# Tuning an antibody Fv against a Rhizobiaceae DUF3572 protein

The starting design is an antibody Fv modelled against a largely helical surface of a DUF3572 domain-containing protein from Rhizobiaceae.

Target sequence: MQGEADALAIVILTWLGSQPDLMGRFLALTGIDVSALRQAAQEPGFGGGLTGFLMNHEPTLMSFCADNDVTVEFVQSCHRLLTGPTEGVWL

Starting design: VH: QVQLVQSGAEVKKPGASVKVSCKGSGYTITRGIIHWVRQAPGQRLEWIGEIKPHDGDTKYNQKFKGRVTLTVDISASTAYMELSSLRSEDTAVYYCARLVISTESFSLDIIWGQGTLVTVSS VL: DVVMTQSPLSLPVTPGEPASISCRSSQSLLDILGIALLNWYLQKPGQSPQLLIYGASLRASGVPDRFSGSGSGTDFTLKISRVEAEDVGVYYCMQVDFDTYTFGQGTKVEIK

Computed backbone of the complex, before any changes:
């Protein structure tokens, strides 16, 4: 599941790279300046930012799922993994 | 299983057009972006463009701007690439391809058609 | 336009020995995301291409663990830890630019 979540983040990033309008909206909504994008992309929370971007706008999420032939549930599951456990984690 | 089956080889004269078909099976044709790639003899692979079958939206390599048209016939589960004003340099094998993601066992692959040889000669 | 340059262009190998192929990009338009957007393909003789590596370092479905990818920025490497006879063919790197996908020239791997 974690490896699947990392792979999905790469698929989203590739998809956004081919769609300048959506990439621009992602950068604007996350507050990432284009000059800082490389550093932001290497941080642990970046994948969760990508899946969160999709999940916060249903038409975008549905378009991504159609373009890449994946389910909304799969994206939701990956988002939970990429944003980490919030409850019930045993240390 | 996902398959892409392309139309047969074509021989064309300079200035003509060619339309290559790519029939999909094993998945819902409206889902998944279809890419087109070519390879001239002894040359590298070259991306031509892509089409989103569900809405017909396209993106083209600027090298082919104005000469290539990508379409999909949903009822036939078939994507098409039409290249016009053919030149001898357009002699190549033309491929369609799509991403496949299996969510049950998570596997990621690119499925390619078998290729279509288009020969442009006088 | 992005130019992808592979080295070497021809790589004769002995089965059981390691092999290494380089791919360099002329510019880093997607270098902010570039390591994640670089793929490696193998085209075996007479076949369509097949995906080996995506996201610079992730193996595609069914690809053996003797294949590994690495690199960042403009410089990327595909390694085969122990070459097998079925690994012969032409290896291509590919990087996404916003408006196009760009392949390297290919590296022909063959048994010497």
């Amino acid at each position: 599941m974690q490896g699947e979540a990392d792979a999905l983040a790469i698929v989203i990033l590739t998809w956004l790279g081919s769609q300048p309008d959506l990439m621009g909206r992602f950068l604007a909504l996350t507050g990432i300046d284009v000059s800082a994008l490389r550093q932001a992309a290497q941080e642990p929370g970046f994948g969760g930012g990508l899946t969160g971007f999709l999940m916060n706008h249903e038409p975008t999420l549905m378009s991504f799922c159609a373009d890449n032939d994946v389910t909304v549930e799969f994206v939701q599951s990956c988002h939970r993994l990429l944003t980490g456990p919030t409850e019930g984690v045993w240390l | 299983q996902v398959q892409l089956v392309q139309s047969g080889a074509e021989v064309k004269k300079p200035g003509a057009s060619v339309k290559v078909s790519c029939k999909g099976s094993g998945y819902t044709i409206t889902r998944g972006i279809i890419h087109w790639v070519r390879q001239a003899p002894g040359q590298r692979l070259e991306w031509i463009g892509e089409i989103k079958p569900h809405d017909g939206d396209t993106k083209y390599n600027q090298k082919f701007k104005g000469r290539v048209t990508l379409t999909v016939d949903i009822s036939a589960s078939t994507a098409y690439m039409e290249l016009s004003s053919l030149r001898s340099e357009d002699t190549a094998v033309y491929y369609c391809a799509r991403l496949v993601i299996s969510t049950e066992s998570f596997s990621l692959d690119i499925i390619w058609g078998q290729g279509t040889l288009v020969t442009v000669s006088s | 336009d992005v130019v992808m340059t592979q080295s070497p262009l021809s790589l004769p190998v002995t089965p059981g020995e390691p092999a290494s192929i380089s791919c360099r990009s002329s510019q880093s338009l997607l270098d902010i995301l570039g390591i994640a957007l670089l793929n490696w393909y193998l085209q075996k003789p007479g076949q369509s291409p097949q995906l080996l590596i995506y996201g610079a370092s992730l193996r595609a479905s069914g690809v053996p663990d003797r294949f590994s990818g690495s690199g960042s920025g403009t410089d990327f490497t595909l390694k085969i830890s122990r070459v097998e006879a079925e690994d012969v063919g032409v290896y291509y790197c590919m990087q996404v630019d916003f408006d196009t996908y760009t392949f390297g020239q290919g590296t022909k791997v063959e048994i010497k």

Numbering runs sequentially along each chain. Heavy-chain Arg31, Lys52 and Arg98 form salt bridges with an acidic patch at target Asp67 and Asp69, while CDR-H3 lies against target Val11, Val70 and Phe74. The light chain reaches toward target Leu37 and Arg38 through CDR-L1.

All structures and binding effects here are computed, not measured. Each candidate is built from and compared with the template, the best design so far.

## Along the first helix and the acidic patch

Where light-chain Gly55Val is made, predicted affinity falls sharply. This CDR-L2 glycine only grazes target Ile10, and the valine candidate has no reliable pose. A branched side chain may not fit here, so glycine stays.

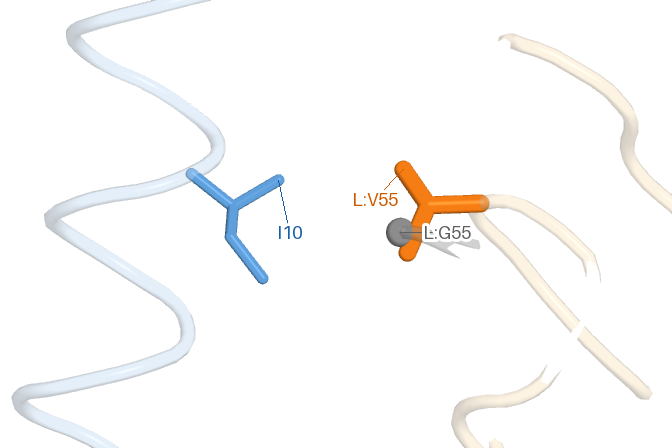
Light-chain Gly55Val beside target Ile10, with the old residue in gray, the new in orange and the target in blue. Only one of the repeated predictions is pictured each time, with dashes for its possible hydrogen bonds; the description keeps to bonds found in a majority of the models.

Introducing heavy-chain Ile33His greatly decreases modelled affinity. In CDR-H1, Ile33 rests against target Asp67, and their backbones share a hydrogen bond. The histidine candidate cannot be placed with confidence and is dropped; its ring may disturb that close fit.

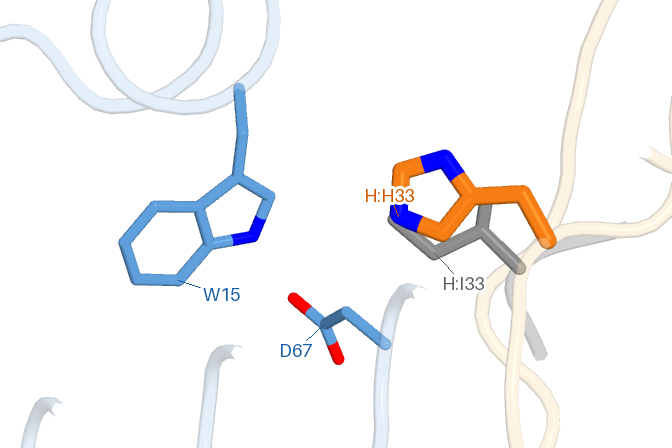
Heavy-chain Ile33His with target Trp15 and Asp67.

With heavy-chain His54Ile applied, binding is expected to be much reduced. His54 in CDR-H2 leans on target Ala66 and hydrogen-bonds to Asp67. No dependable pose emerges, plausibly because isoleucine's side chain cannot supply that bond. Histidine stays.

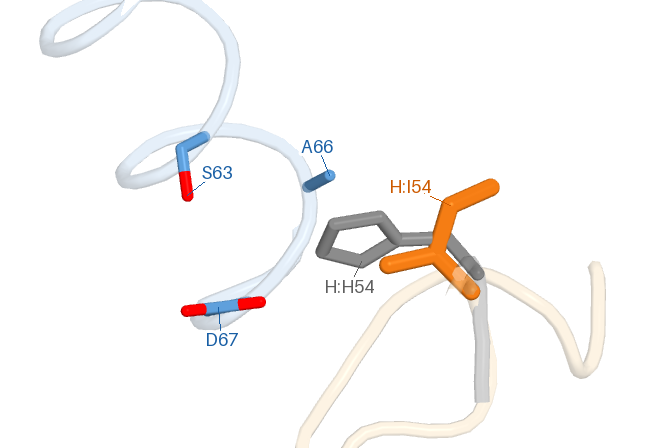
Heavy-chain His54Ile with target Ser63, Ala66 and Asp67.

Where heavy-chain Leu108Ile is made, predicted affinity is preserved. The CDR-H3 leucine brushes target Val11, and isoleucine brushes both Ala7 and Val11. The pose shifts and adds packing elsewhere, on target Leu8, Ile10 and Leu13, without clear benefit. The template is unchanged.

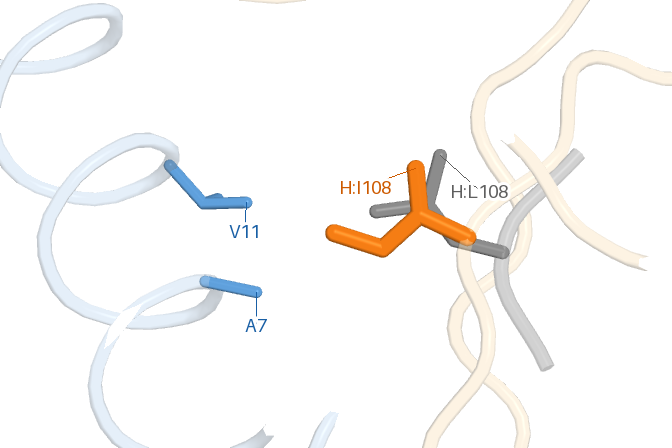
Heavy-chain Leu108Ile with target Ala7 and Val11.

Introducing light-chain Ile32Val leaves computed affinity about the same. Isoleucine contacts target Leu37, whereas valine settles against Ala9, Leu13 and Phe46. CDR-L1 seems to trade one hydrophobic resting place for another, and the substitution is not kept.

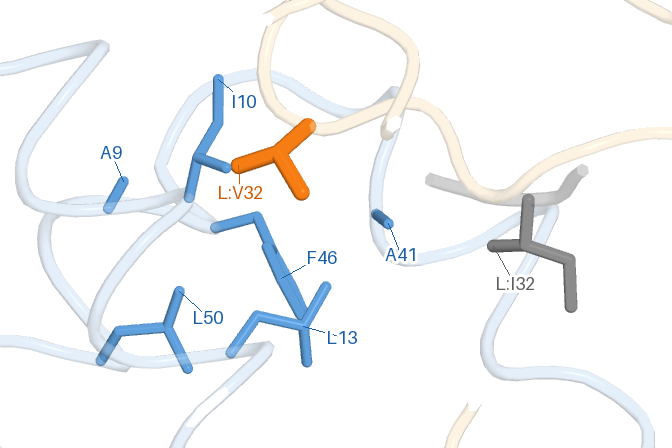
Light-chain Ile32Val near target Ala9, Leu13 and Phe46, with the old binder laid onto the new pose.

With heavy-chain Arg31Lys + light-chain Val96Thr applied, predicted binding is greatly reduced. Arg31 forms a salt bridge with target Asp69 and hydrogen-bonds to the backbone of Cys65 and Val70; light-chain Val96 just reaches target Thr14. Lysine keeps the charge but lacks arginine's broad hydrogen-bonding group. That may matter, but the rejected pair gives no reliable pose, and neither substitution is tested alone.

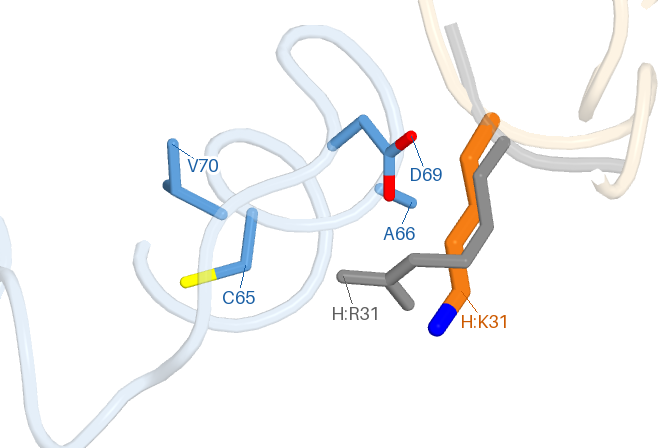
Heavy-chain Arg31Lys with target Cys65, Asp69 and Val70.

Where heavy-chain Gly32His + light-chain Asp31Gln are made, modelled affinity drops steeply. In the template, the glycine's backbone hydrogen-bonds to that of target Ala66, and the aspartate pairs with target Arg38. Crowding, loss of the charge or both could explain why no trustworthy pose is found. Neither substitution is kept.

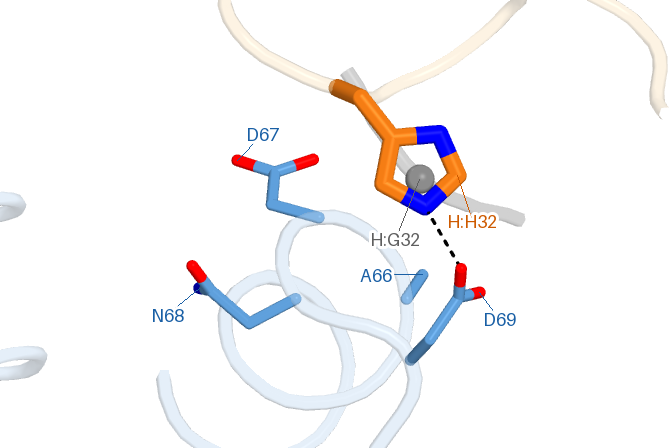
Heavy-chain Gly32His with target Ala66, Asp67, Asn68 and Asp69.

Introducing heavy-chain Gly32Met alone greatly decreases predicted affinity. Again the pose is uncertain. Both replacements add bulk where the backbone approaches target Ala66, suggesting that there is little room for a side chain. Glycine stays.

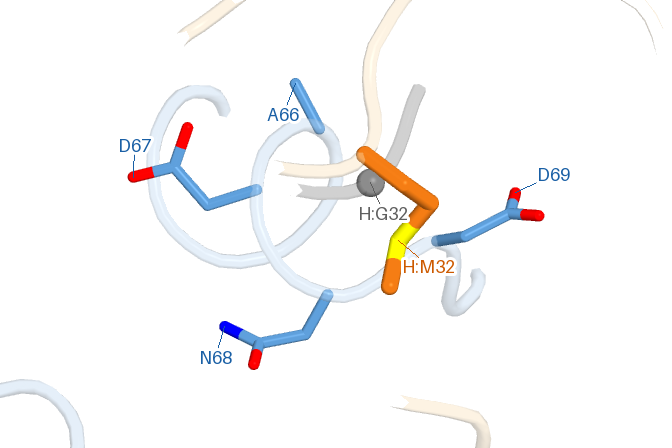
Heavy-chain Gly32Met laid onto the earlier design's pose, beside target Ala66 through Asp69.

## Around target Thr71, Asp67 and Ile10

With heavy-chain Thr103Glu applied, binding is predicted to be enhanced. Threonine in CDR-H3 lies against target Phe74. Glutamate keeps that contact, adds packing on target Thr71, and hydrogen-bonds to both its backbone and side chain. Its longer reach probably brings hydrogen-bond acceptors within range of this target loop. The candidate becomes the template.

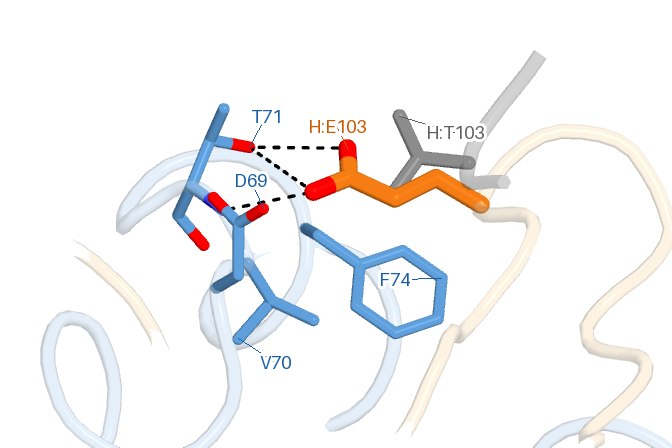
Heavy-chain Thr103Glu with target Thr71 and Phe74.

Where heavy-chain Ile33Tyr + light-chain Leu37Ser are made, computed affinity slips. Tyrosine still touches target Asp67 but loses the backbone hydrogen bond, and serine only skims target Thr14, where leucine packed. The pose shifts, and heavy-chain Lys59 loses its bond to target Ser18. Either substitution could be responsible, and both are dropped.

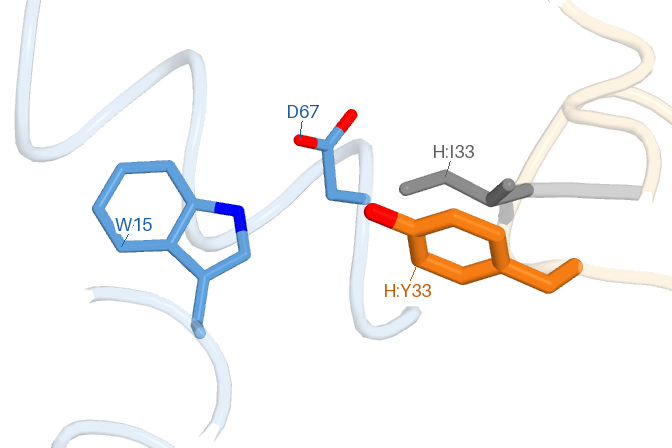
Heavy-chain Ile33Tyr with target Trp15 and Asp67.

Introducing light-chain Ile35Phe increases predicted affinity. This CDR-L1 position moves from target Leu13 and Ala41 to Asp6 and Ile10, where the flat ring may cover the helix better. As the pose shifts, heavy-chain Leu99 meets target Val11, and light-chain Ser28 and Leu30 engage target Arg38. These gains apparently outweigh packing lost by light-chain Leu37 and Leu58. Phe35 joins heavy-chain Glu103 in the template.

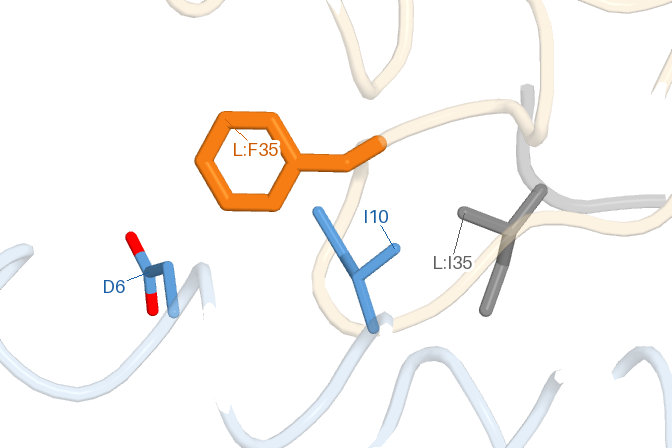
Light-chain Ile35Phe beside target Asp6 and Ile10, with the old binder laid onto the new pose.

With light-chain Leu37Thr applied, binding is expected to be reduced. Leucine lightly touches target Ile10 and Thr14, while the shorter threonine makes no lasting contact. Elsewhere, a salt bridge to target Arg38 appears, but CDR-H3 loses some packing. Leucine may help seat the Fv, and it stays.

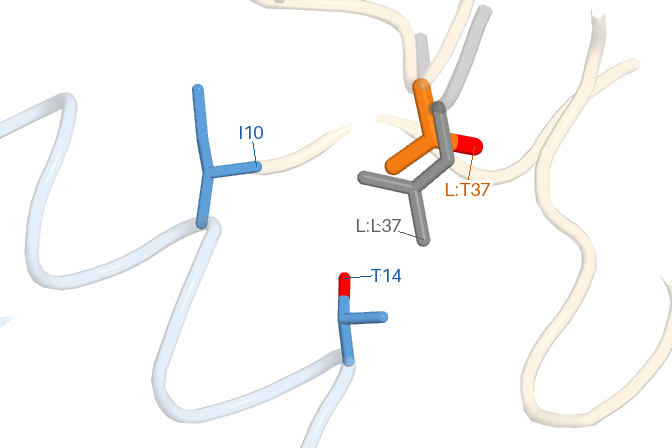
Light-chain Leu37Thr with target Ile10 and Thr14.

## The CDR-H3 and CDR-L1 loops

Where heavy-chain Phe106Gly is made, modelled affinity is preserved. The ring lies against target Glu4, Phe74, Cys78 and Leu81, whereas glycine merely grazes Gly3, Glu4 and Ala7. Light-chain Ile32 gains contact with target Leu50, but the contacts do not really explain why the ring is dispensable. The template keeps phenylalanine.

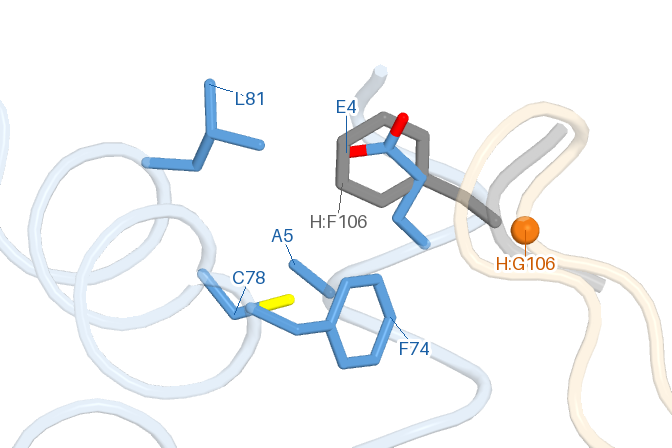
Heavy-chain Phe106Gly with target Glu4, Phe74, Cys78 and Leu81.

Introducing heavy-chain Glu103Phe sharply decreases computed affinity. Phenylalanine retains contact with target Phe74 but gives up the hydrogen bonds to Thr71. The pose shifts, and heavy-chain Lys52 loses its bond to target Gln19. Threonine, glutamate and phenylalanine all touch target Phe74, so glutamate's advantage probably lies in its polar contacts. It stays.

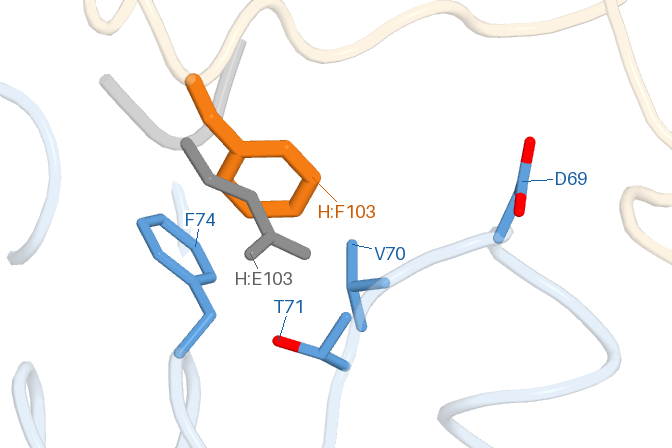
Heavy-chain Glu103Phe with target Thr71 and Phe74.

With heavy-chain Leu99Trp applied, predicted binding is reduced. Leucine sits against target Val11, while tryptophan finds no consistent partner. The large ring probably cannot use the same space, and the candidate is set aside.

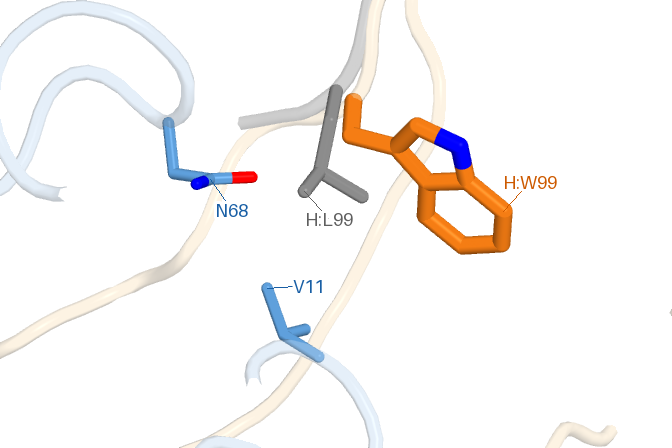
Heavy-chain Leu99Trp with target Val11 and Asn68.

Where heavy-chain Phe106Gly + light-chain Leu33Asn are made, predicted affinity climbs. Glycine again gives up the ring's packing, and asparagine keeps leucine's backbone hydrogen bond to target Ala41. Elsewhere, light-chain Leu37 settles onto target Ile10 and Leu13, and light-chain Asp97 pairs with target Arg38, although light-chain Asp31 loses a hydrogen bond to target Gln42. Since Phe106Gly alone changes little, the gain seems to need Asn33, acting either by itself or with the glycine. Both enter the template.

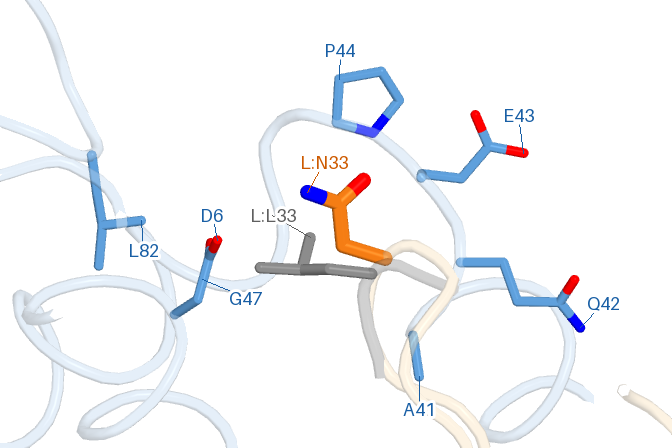
Light-chain Leu33Asn with target Ala41, Gln42 and Pro44.

Introducing heavy-chain Leu108Val decreases modelled affinity. In this template, leucine rests firmly on target Ala7 and Val11, but valine only brushes Ala7. Isoleucine was tolerated in an earlier template, which suggests that size matters more here than branching. Leucine stays.

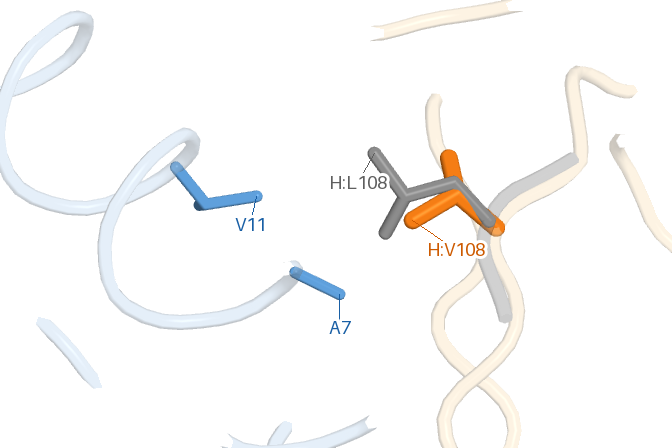
Heavy-chain Leu108Val with target Ala7 and Val11.

## The whole interface

The best design carries heavy-chain Thr103Glu + Phe106Gly and light-chain Leu33Asn + Ile35Phe. It is predicted to bind far better than the starting design, with a confidently modelled interface.

Final design: VH: QVQLVQSGAEVKKPGASVKVSCKGSGYTITRGIIHWVRQAPGQRLEWIGEIKPHDGDTKYNQKFKGRVTLTVDISASTAYMELSSLRSEDTAVYYCARLVISEESGSLDIIWGQGTLVTVSS VL: DVVMTQSPLSLPVTPGEPASISCRSSQSLLDINGFALLNWYLQKPGQSPQLLIYGASLRASGVPDRFSGSGSGTDFTLKISRVEAEDVGVYYCMQVDFDTYTFGQGTKVEIK

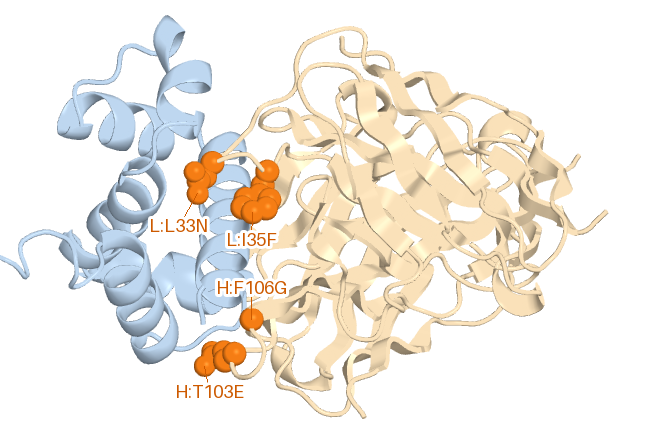
The final complex, with the target in pale blue, the binder in pale orange and the side chains that differ from the start as orange spheres.

At the target's acidic patch, the predictions favor keeping the heavy chain's close polar fit: positive Arg31, Lys52 and Arg98, a hydrogen-bonding His54, and the backbone contacts of Gly32 and Ile33. They disfavor bulk at heavy-chain position 32, and both candidates with a ring at position 33 fare worse. Beside target Thr71, they favor glutamate at heavy-chain position 103 over a shorter or purely hydrophobic side chain.

Along the target's first helix, they favor an aromatic ring at light-chain position 35 and leucine-sized hydrophobic residues at light-chain position 37 and heavy-chain positions 99 and 108. Shortening light-chain Leu37 or heavy-chain Leu108, or enlarging heavy-chain Leu99, lowers predicted affinity. Heavy-chain position 106 needs no ring, and the predictions favor glycine there when it is paired with asparagine at light-chain position 33.